Biochemist: The target is a host attachment protein from Alphaproteobacteria, and the binder is a nanobody.

Target sequence: MTTGPDREMWIVAADGGKALIYRNNGFDDLPDLRLVDAEDENVPPNREIFTDKPGRRADDGHGYSAMEQDDAHQREEERFLKDLAERLSDAAYKKKIERLIIFAPDRALGILRDNLDHAEPITEHMVNVDVVNEPADKLTARVKTVLAKG

Starting nanobody: QVQLQESGGGLVQAGGSLRLSCTVSGRTISRHGFGWFRQAAGKGREFVAAMRWSDGSTYHTDSVKGRFTISKDSAKNTMYLQMNSLKPEDTAVYYCAHILLLLLDGDERYVSNWGQGTQVTVSS

Predicted starting complex, target first:
């Protein structure tokens, strides 16, 4: 009866196109994250499109075509994140997880929060950062910090 | 709620082949992964093969690699296990499973739903 894996804890790192699920095989004060699932959507996040064009001024050809592509990417991102949230909800409903921590940037976190359903009561922390590409040791340090805050 | 129904089991001679089918029906919360487990008499249930539904990526336990092939027909919502070069050691009840996590090597804790099972018996 320790703070370790006797209560199943998942750590989710997600953005609009990528999701990683880790299981904590360690204790709250000494987490041990093991990657247990990974999914990468084949549609890039809308944010990446804009961040890849730094320094652009007003682009008259930018308007409606870019907005239509942005809308399609947003719908795909929303679908991806809603599917992730529904999987977490199913897992929580069936008691496959008892503790959940989610790391995601603001928009992705909002979509997940709105769709967690049965997973919402077991979500201990929702942290607004984009960490899907961080190495597992950095994510482990973040988890240790979050769990120390209680 | 995902419902799973297996078919195709039976008695076969060593060296023979069988194809198992698993039809997926009902309301599906997630179509993330599906796979096969088996349980021989007096033993625990063990992982055989799985696939990610979206892209068809497959995973097999070492003892069946090269002999068993997992596949799907998306139009029929059906997953298959083609079993070739069957051995008496393959005798077991085979279960279709809806799997929540695909990077764990057959940990049945992360199976969200099971079929009823179908018997495969391989005689010498």
């Amino acid at each position: 009866m320790t703070t370790g894996p006797d209560r199943e804890m998942w750590i989710v790192a997600a953005d609009g196109g990528k999701a990683l699920i880790y299981r904590n095989n360690g204790f709250d004060d000494l987490p041990d994250l093991r990657l247990v699932d990974a999914e990468d959507e084949n549609v890039p996040p809308n944010r990446e499109i804009f961040t890849d064009k730094p320094g652009r001024r007003a682009d008259d050809g930018h308007g409606y075509s870019a907005m239509e592509q942005d809308d399609a990417h947003q719908r795909e991102e929303e679908r991806f994140l809603k599917d992730l949230a529904e999987r977490l909800s199913d897992a929580a409903y069936k008691k496959k997880i008892e503790r959940l921590i989610i790391f995601a940037p603001d928009r992705a976190l909002g979509i997940l929060r709105d769709n967690l359903d049965h997973a919402e009561p077991i979500t201990e922390h929702m942290v607004n950062v984009d960490v899907v590409n961080e190495p597992a040791d950095k994510l482990t340090a973040r988890v240790k910090t979050v769990l120390a805050k209680g | 709620q995902v419902q799973l129904q297996e078919s195709g089991g039976g008695l076969v001679q060593a060296g023979g082949s069988l194809r198992l089918s698993c039809t997926v029906s009902g309301r599906t919360i997630s179509r993330h992964g599906f796979g096969w487990f088996r349980q021989a008499a007096g033993k625990g249930r063990e992982f055989v093969a799985a696939m990610r539904w979206s892209d068809g990526s497959t995973y097999h336990t070492d003892s069946v690699k090269g002999r068993f092939t997992i596949s799907k027909d998306s139009a029929k919502n059906t997953m298959y296990l083609q079993m070739n070069s069957l051995k008496p050691e393959d005798t077991a009840v085979y279960y279709c499973a809806h799997i929540l996590l695909l990077l764990l090597d057959g940990d049945e804790r992360y199976v969200s739903n099971w079929g009823q099972g179908t018997q495969v018996t391989v005689s010498s």

Where is the site?

Structural biologist: It spans a helical face from target R79 to K94 and neighbouring strands carrying W10, I21, R23 and L35 to E39, with loop residues such as E8 and K96 alongside. Both chains are numbered sequentially, without an antibody scheme. All structures and binding effects here are a prediction model's presumably sensible guesses, not measurements.

Biochemist: The starting nanobody is our working design. Does the mutation I29->L impair its binding?

Structural biologist: Yes, predicted binding is severely impaired. I29, in CDR1, only grazes target E86, yet the leucine variant cannot be placed reliably. That slight contact doesn't explain the loss.

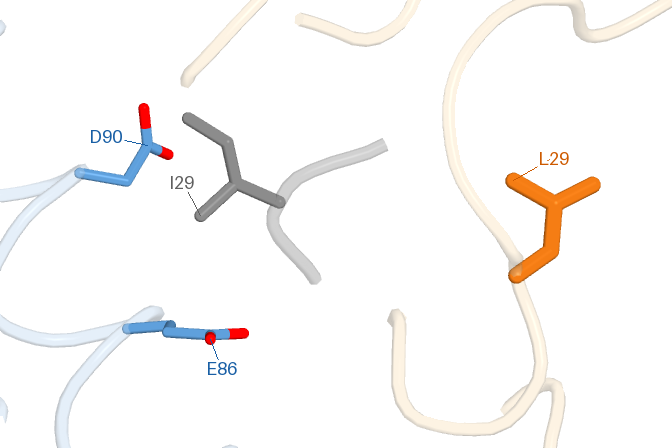
I29->L overlaid on the earlier pose near target E86 and D90, with the old side chain gray, the new one orange and target residues blue. Dashes in these pictures mark polar contacts in a single prediction; a bond that most other predictions lack is treated as absent in the text.

Biochemist: What's the verdict on S112->D?

Structural biologist: Unfavourable, with weaker predicted binding. In CDR3, S112 makes a backbone hydrogen bond to target K94, whereas aspartate packs against that lysine and forms a salt bridge. But the nanobody shifts, and although its R31 gains contacts with target F80 and D83, its L102 loses a backbone bond to target D37. That loss may outweigh the gains.

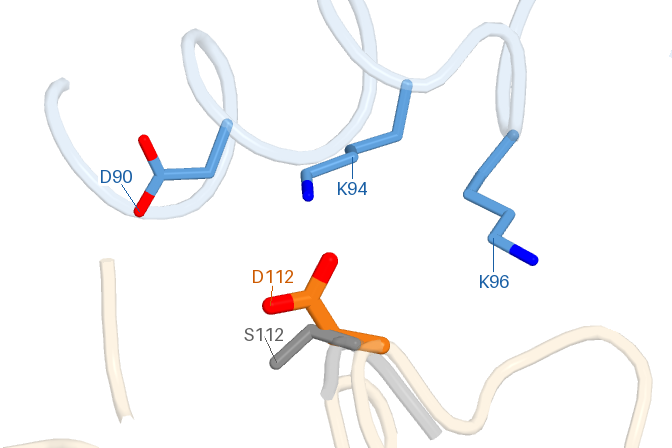
S112->D with target D90, K94 and K96.

Biochemist: Is S30->D likely to gain or lose affinity?

Structural biologist: Likely to lose it. This CDR1 serine skims target D83 and R87, and aspartate skims R79 and D83. Repulsion from D83 is possible, though such faint contacts settle little.

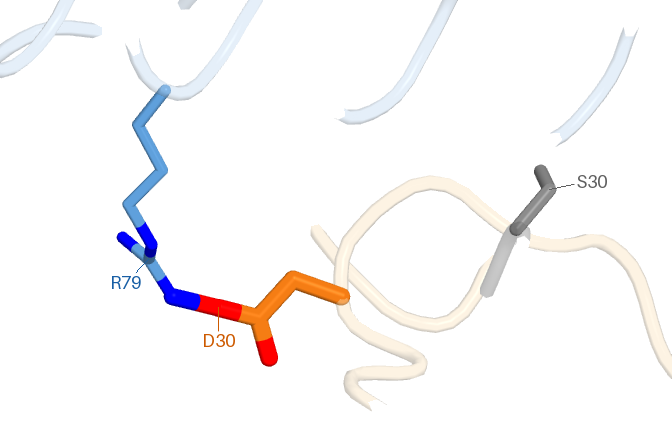
S30->D near target R79, with the old binder overlaid on the new pose.

Biochemist: Does L103->D weaken binding?

Structural biologist: Yes, a large loss is predicted. L103, in CDR3, lies against target L35, V36 and D37, and its backbone hydrogen-bonds to that of V36. Aspartate leaves no dependable pose, plausibly because it puts a negative charge against hydrophobic residues and beside another acid.

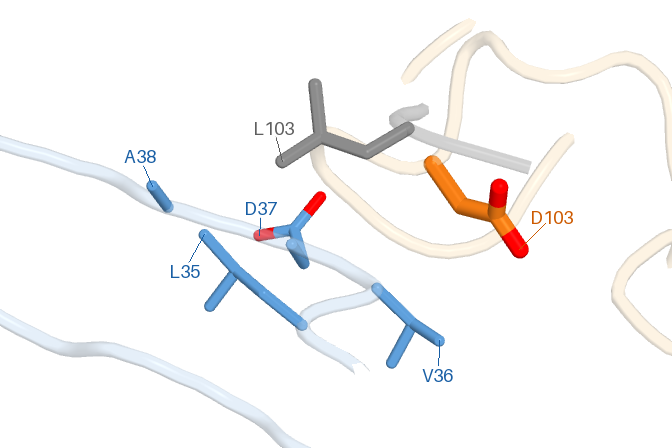
L103->D overlaid on the earlier pose beside target L35 to A38.

Biochemist: How does the uncharged L103->Q fare?

Structural biologist: Very unfavourably, with much weaker modelled binding and no convincing placement. Charge alone therefore seems insufficient as an explanation, and the target strand probably prefers leucine's nonpolar surface to an amide.

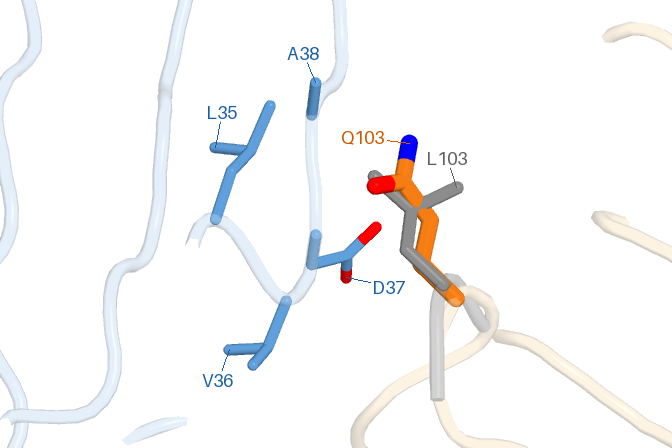
L103->Q with target L35 to A38.

Biochemist: Should L103->P raise or lower affinity?

Structural biologist: It is expected to lower it sharply, and the pose becomes uncertain. Proline is nonpolar, but it restricts the backbone and lacks an amide hydrogen, so it may spoil both the packing and the pairing with target V36.

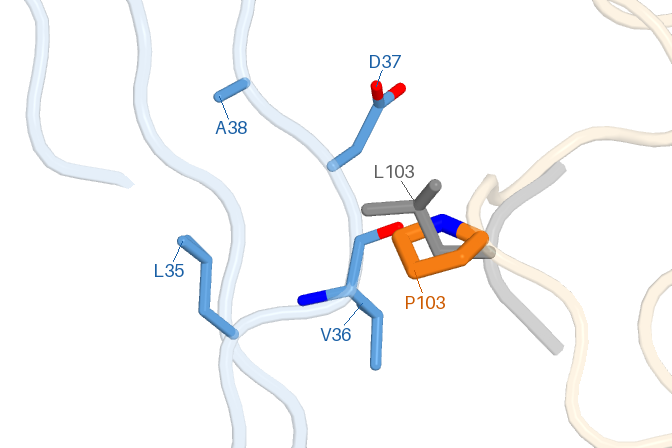
L103->P with target L35 to A38.

Biochemist: Does L100->W + L104->D impair binding?

Structural biologist: Yes, heavily, in the prediction. In CDR3, L100 rests against target A91 and K96 and makes a backbone bond to R87, while L104 touches target V36. The variant has no trustworthy pose. Tryptophan may crowd the helix, or aspartate may suit the valine poorly, but their effects can't be separated.

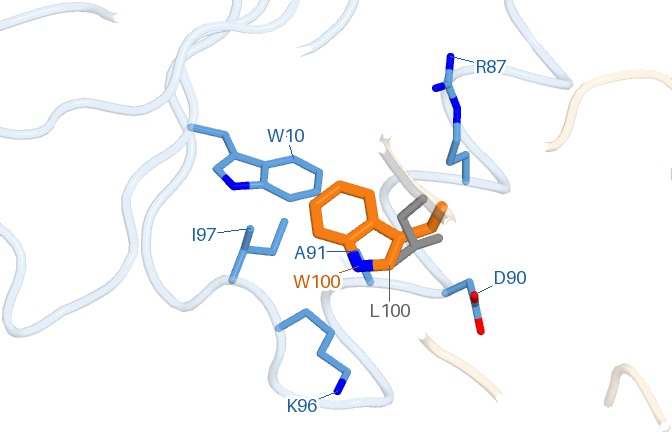
L100->W overlaid on the earlier pose near target R87, A91 and K96.

Biochemist: What's the verdict on Y110->L?

Structural biologist: Strongly unfavourable for predicted binding. This CDR3 tyrosine hydrogen-bonds to target E8 and R23 and packs against E8 and W10. Leucine has neither the hydroxyl nor the ring, which may be why no clear binding arrangement emerges.

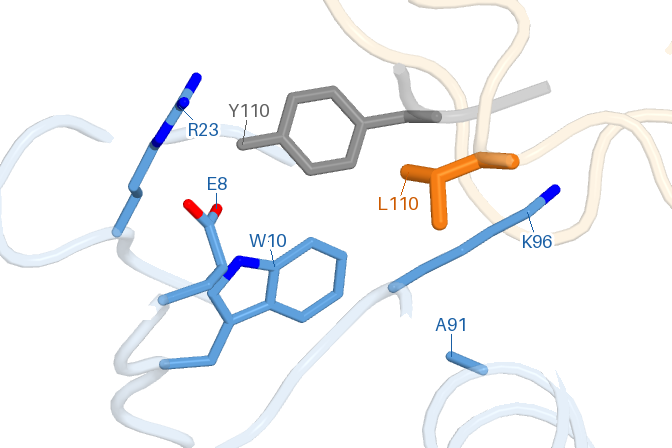
Y110->L with target E8, W10 and R23.

Biochemist: Is D107->E likely to gain or lose affinity?

Structural biologist: Likely to lose a great deal. D107, in CDR3, merely brushes target R23, yet lengthening it leaves the nanobody's placement in doubt. The contacts offer no explanation.

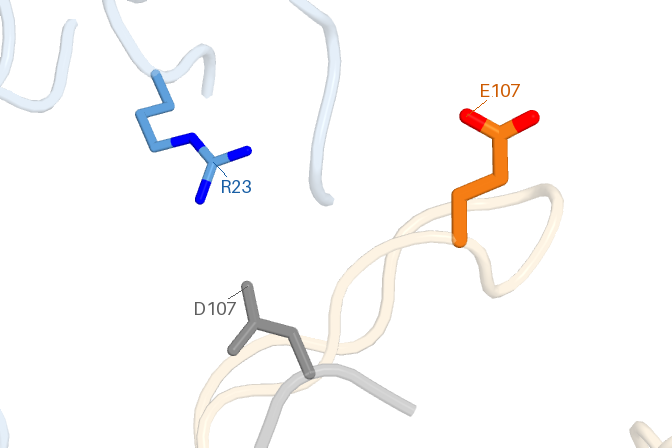
D107->E overlaid on the earlier pose near target R23.

Biochemist: Does L103->N + N113->V harm binding?

Structural biologist: Yes, computed binding is far weaker, with no reliable pose. Asparagine replaces the leucine lying along target L35 to D37, while N113, also in CDR3, hardly reaches target K94. The earlier variants make position 103 the suspect, but valine could contribute.

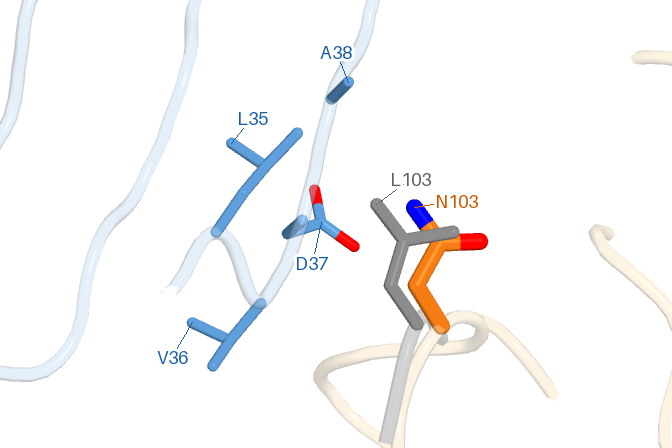
L103->N overlaid on the earlier pose beside target L35 to A38.

Biochemist: How does L100->I come out?

Structural biologist: Unfavourably, with a steep predicted loss and an unresolved pose. Leucine fits against target A91 and K96, and isoleucine is similarly hydrophobic but branches nearer the backbone. Shape may therefore matter here, which would also fit the tryptophan variant.

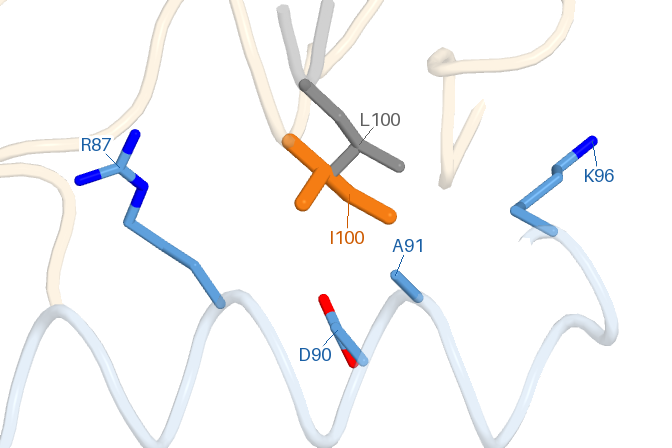
L100->I with target R87, D90, A91 and K96.

Biochemist: Would affinity rise or fall with V111->Y?

Structural biologist: It is predicted to fall a long way. V111, in CDR3, makes a backbone hydrogen bond to target K96, and the variant finds no credible placement. A larger side chain might disturb the loop, but the contact alone doesn't say.

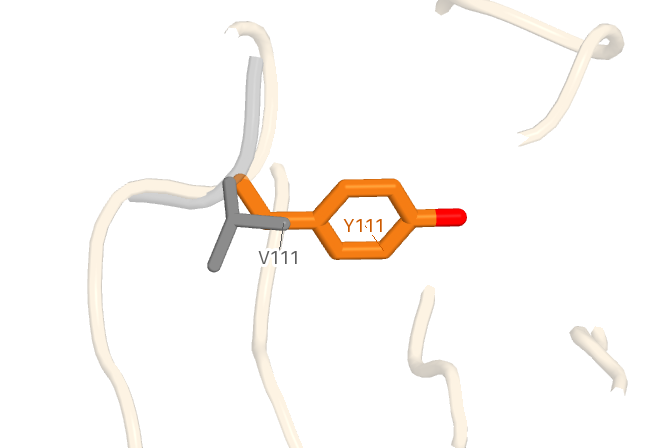
V111->Y overlaid on the earlier pose, with no target residue close enough to draw.

Biochemist: Does L101->F + R109->M impair binding?

Structural biologist: Yes, this CDR3 pair impairs predicted binding. L101 nestles against target W10, I21 and V36, while phenylalanine keeps W10 and I21 and trades V36 for D37, R87 and L88. R109 sits near the like-charged target R23 and makes a backbone bond to K96, whereas methionine has no lasting contact. The pose shifts too: binder E108 gains a salt bridge to target R23, but L103 leaves target L35 and D37, and Y110 stops packing against target E8. Neither mutation can be blamed alone.

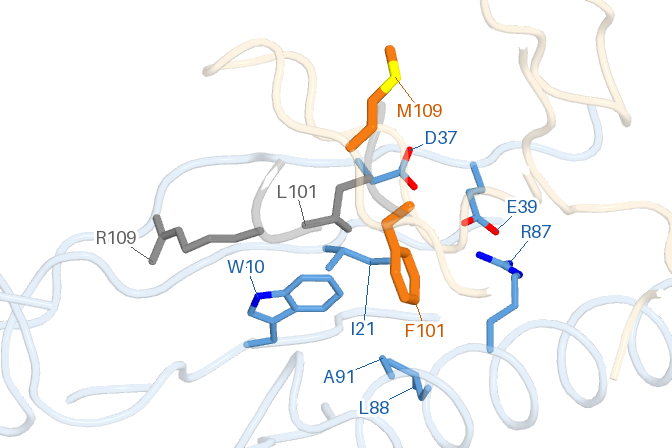
L101->F + R109->M with target W10, I21, D37, R87 and L88.

Biochemist: What's the verdict on T28->S + W53->K?

Structural biologist: Favourable: predicted binding improves, and both mutations enter the working design. Position 28, in CDR1, makes no consistent contact before or after. Nor does W53, in CDR2, but lysine forms a salt bridge with target D83. Binder R27 also gains packing against target E86 and a salt bridge to D90, although R31 approaches the like-charged target R79 and S112 loses its bond to target K94. Better pairing with the helix's acids may explain the gain, but neither mutation is tested alone.

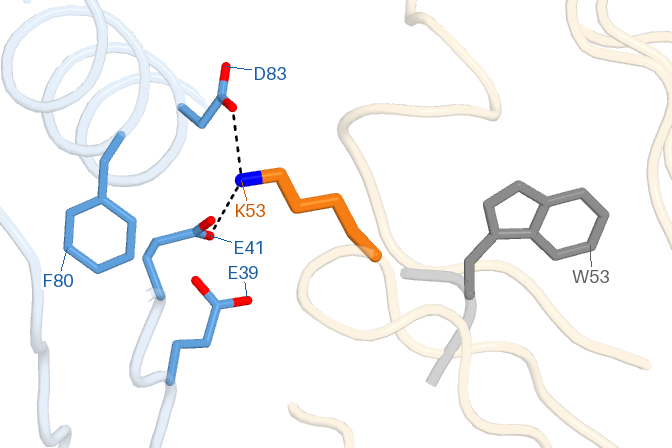
W53->K with target E39, E41, F80 and D83.

Biochemist: On that background, is R109->Q likely to gain or lose affinity?

Structural biologist: Likely to lose it. Glutamine keeps the backbone bond to target K96 and removes the positive charge near target R23. That sounds helpful, so the contacts don't account for the result.

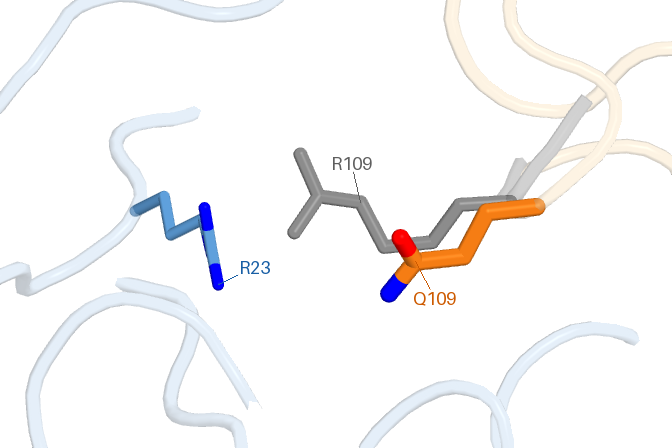
R109->Q with target R23.

Biochemist: Does D105->L impair binding?

Structural biologist: No, it improves predicted binding and joins the working design. Neither residue at this CDR3 position holds a contact with the target. Shedding a negative charge might help against an acidic protein, but that is conjecture.

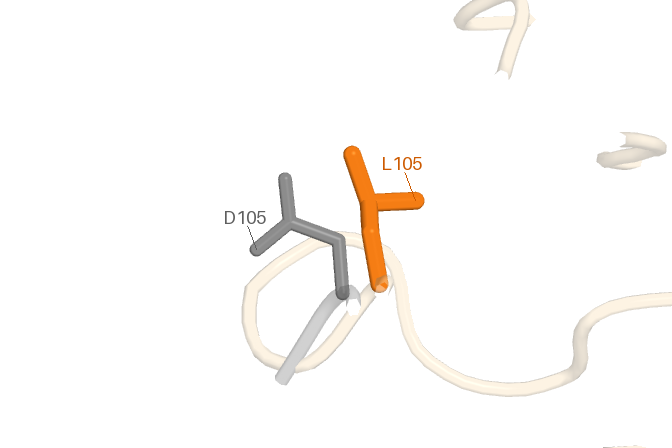
D105->L, with no target residue close enough to draw.

Biochemist: What's the verdict on L102->G?

Structural biologist: Very unfavourable, with much weaker predicted binding. This CDR3 position keeps its backbone bond to target D37, but the nanobody moves. Binder K53, L100 and L101 gain packing, while R27 loses packing against target E86, H32 its hydrogen bond to E86, and R31 its packing against target D83. Glycine's flexibility may unsettle the loop that orients the binder.

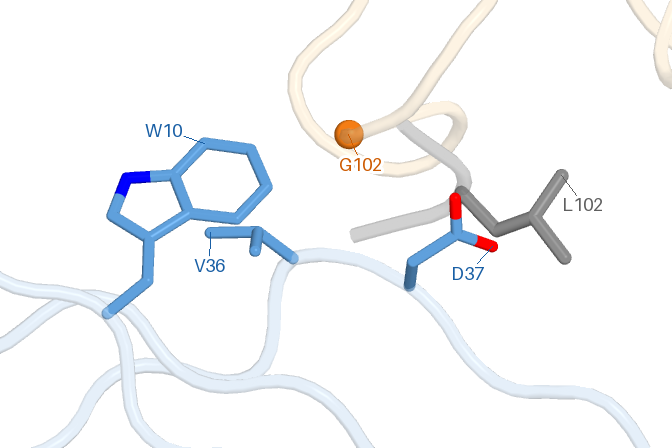
L102->G near target W10, V36 and D37, with the old binder overlaid on the new pose.

Biochemist: Which design is best overall?

Structural biologist: The one carrying T28->S + W53->K + D105->L. It is predicted to bind far better than the start, with moderate confidence in its interface.

Final sequence: QVQLQESGGGLVQAGGSLRLSCTVSGRSISRHGFGWFRQAAGKGREFVAAMRKSDGSTYHTDSVKGRFTISKDSAKNTMYLQMNSLKPEDTAVYYCAHILLLLLLGDERYVSNWGQGTQVTVSS

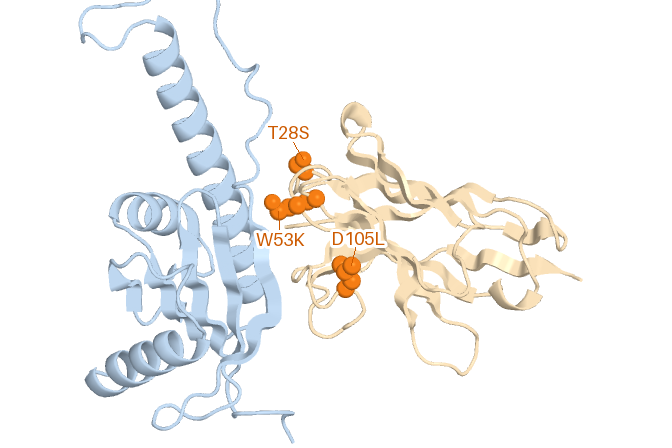
The whole final complex, with the target pale blue, the binder pale orange and the side chains from T28->S + W53->K + D105->L as orange spheres.

Biochemist: So what does this target want from a binder?

Structural biologist: The predictions favour a leucine-rich CDR3, with L100 against target A91 and K96, L101 against W10 and V36, and L103 and L104 on the strand around V36. Binder Y110 supplies a ring and hydroxyl for target E8, W10 and R23, while L100, L102, R109 and V111 make backbone bonds.

Around that core, they favour basic side chains facing target acids: binder R27 with D90, R31 with D83, and K53, which in the final model pairs with E39 and E41 instead of D83. Binder H32 adds a hydrogen bond to target E86, and leucine is preferred to aspartate at binder position 105.

In the binder, they discourage polar residues or proline at 103, glycine at 102, leucine at 110, tyrosine at 111, aspartate at 30 or 112, and replacing R109. Even the conservative I29->L, L100->I and D107->E carry large predicted costs.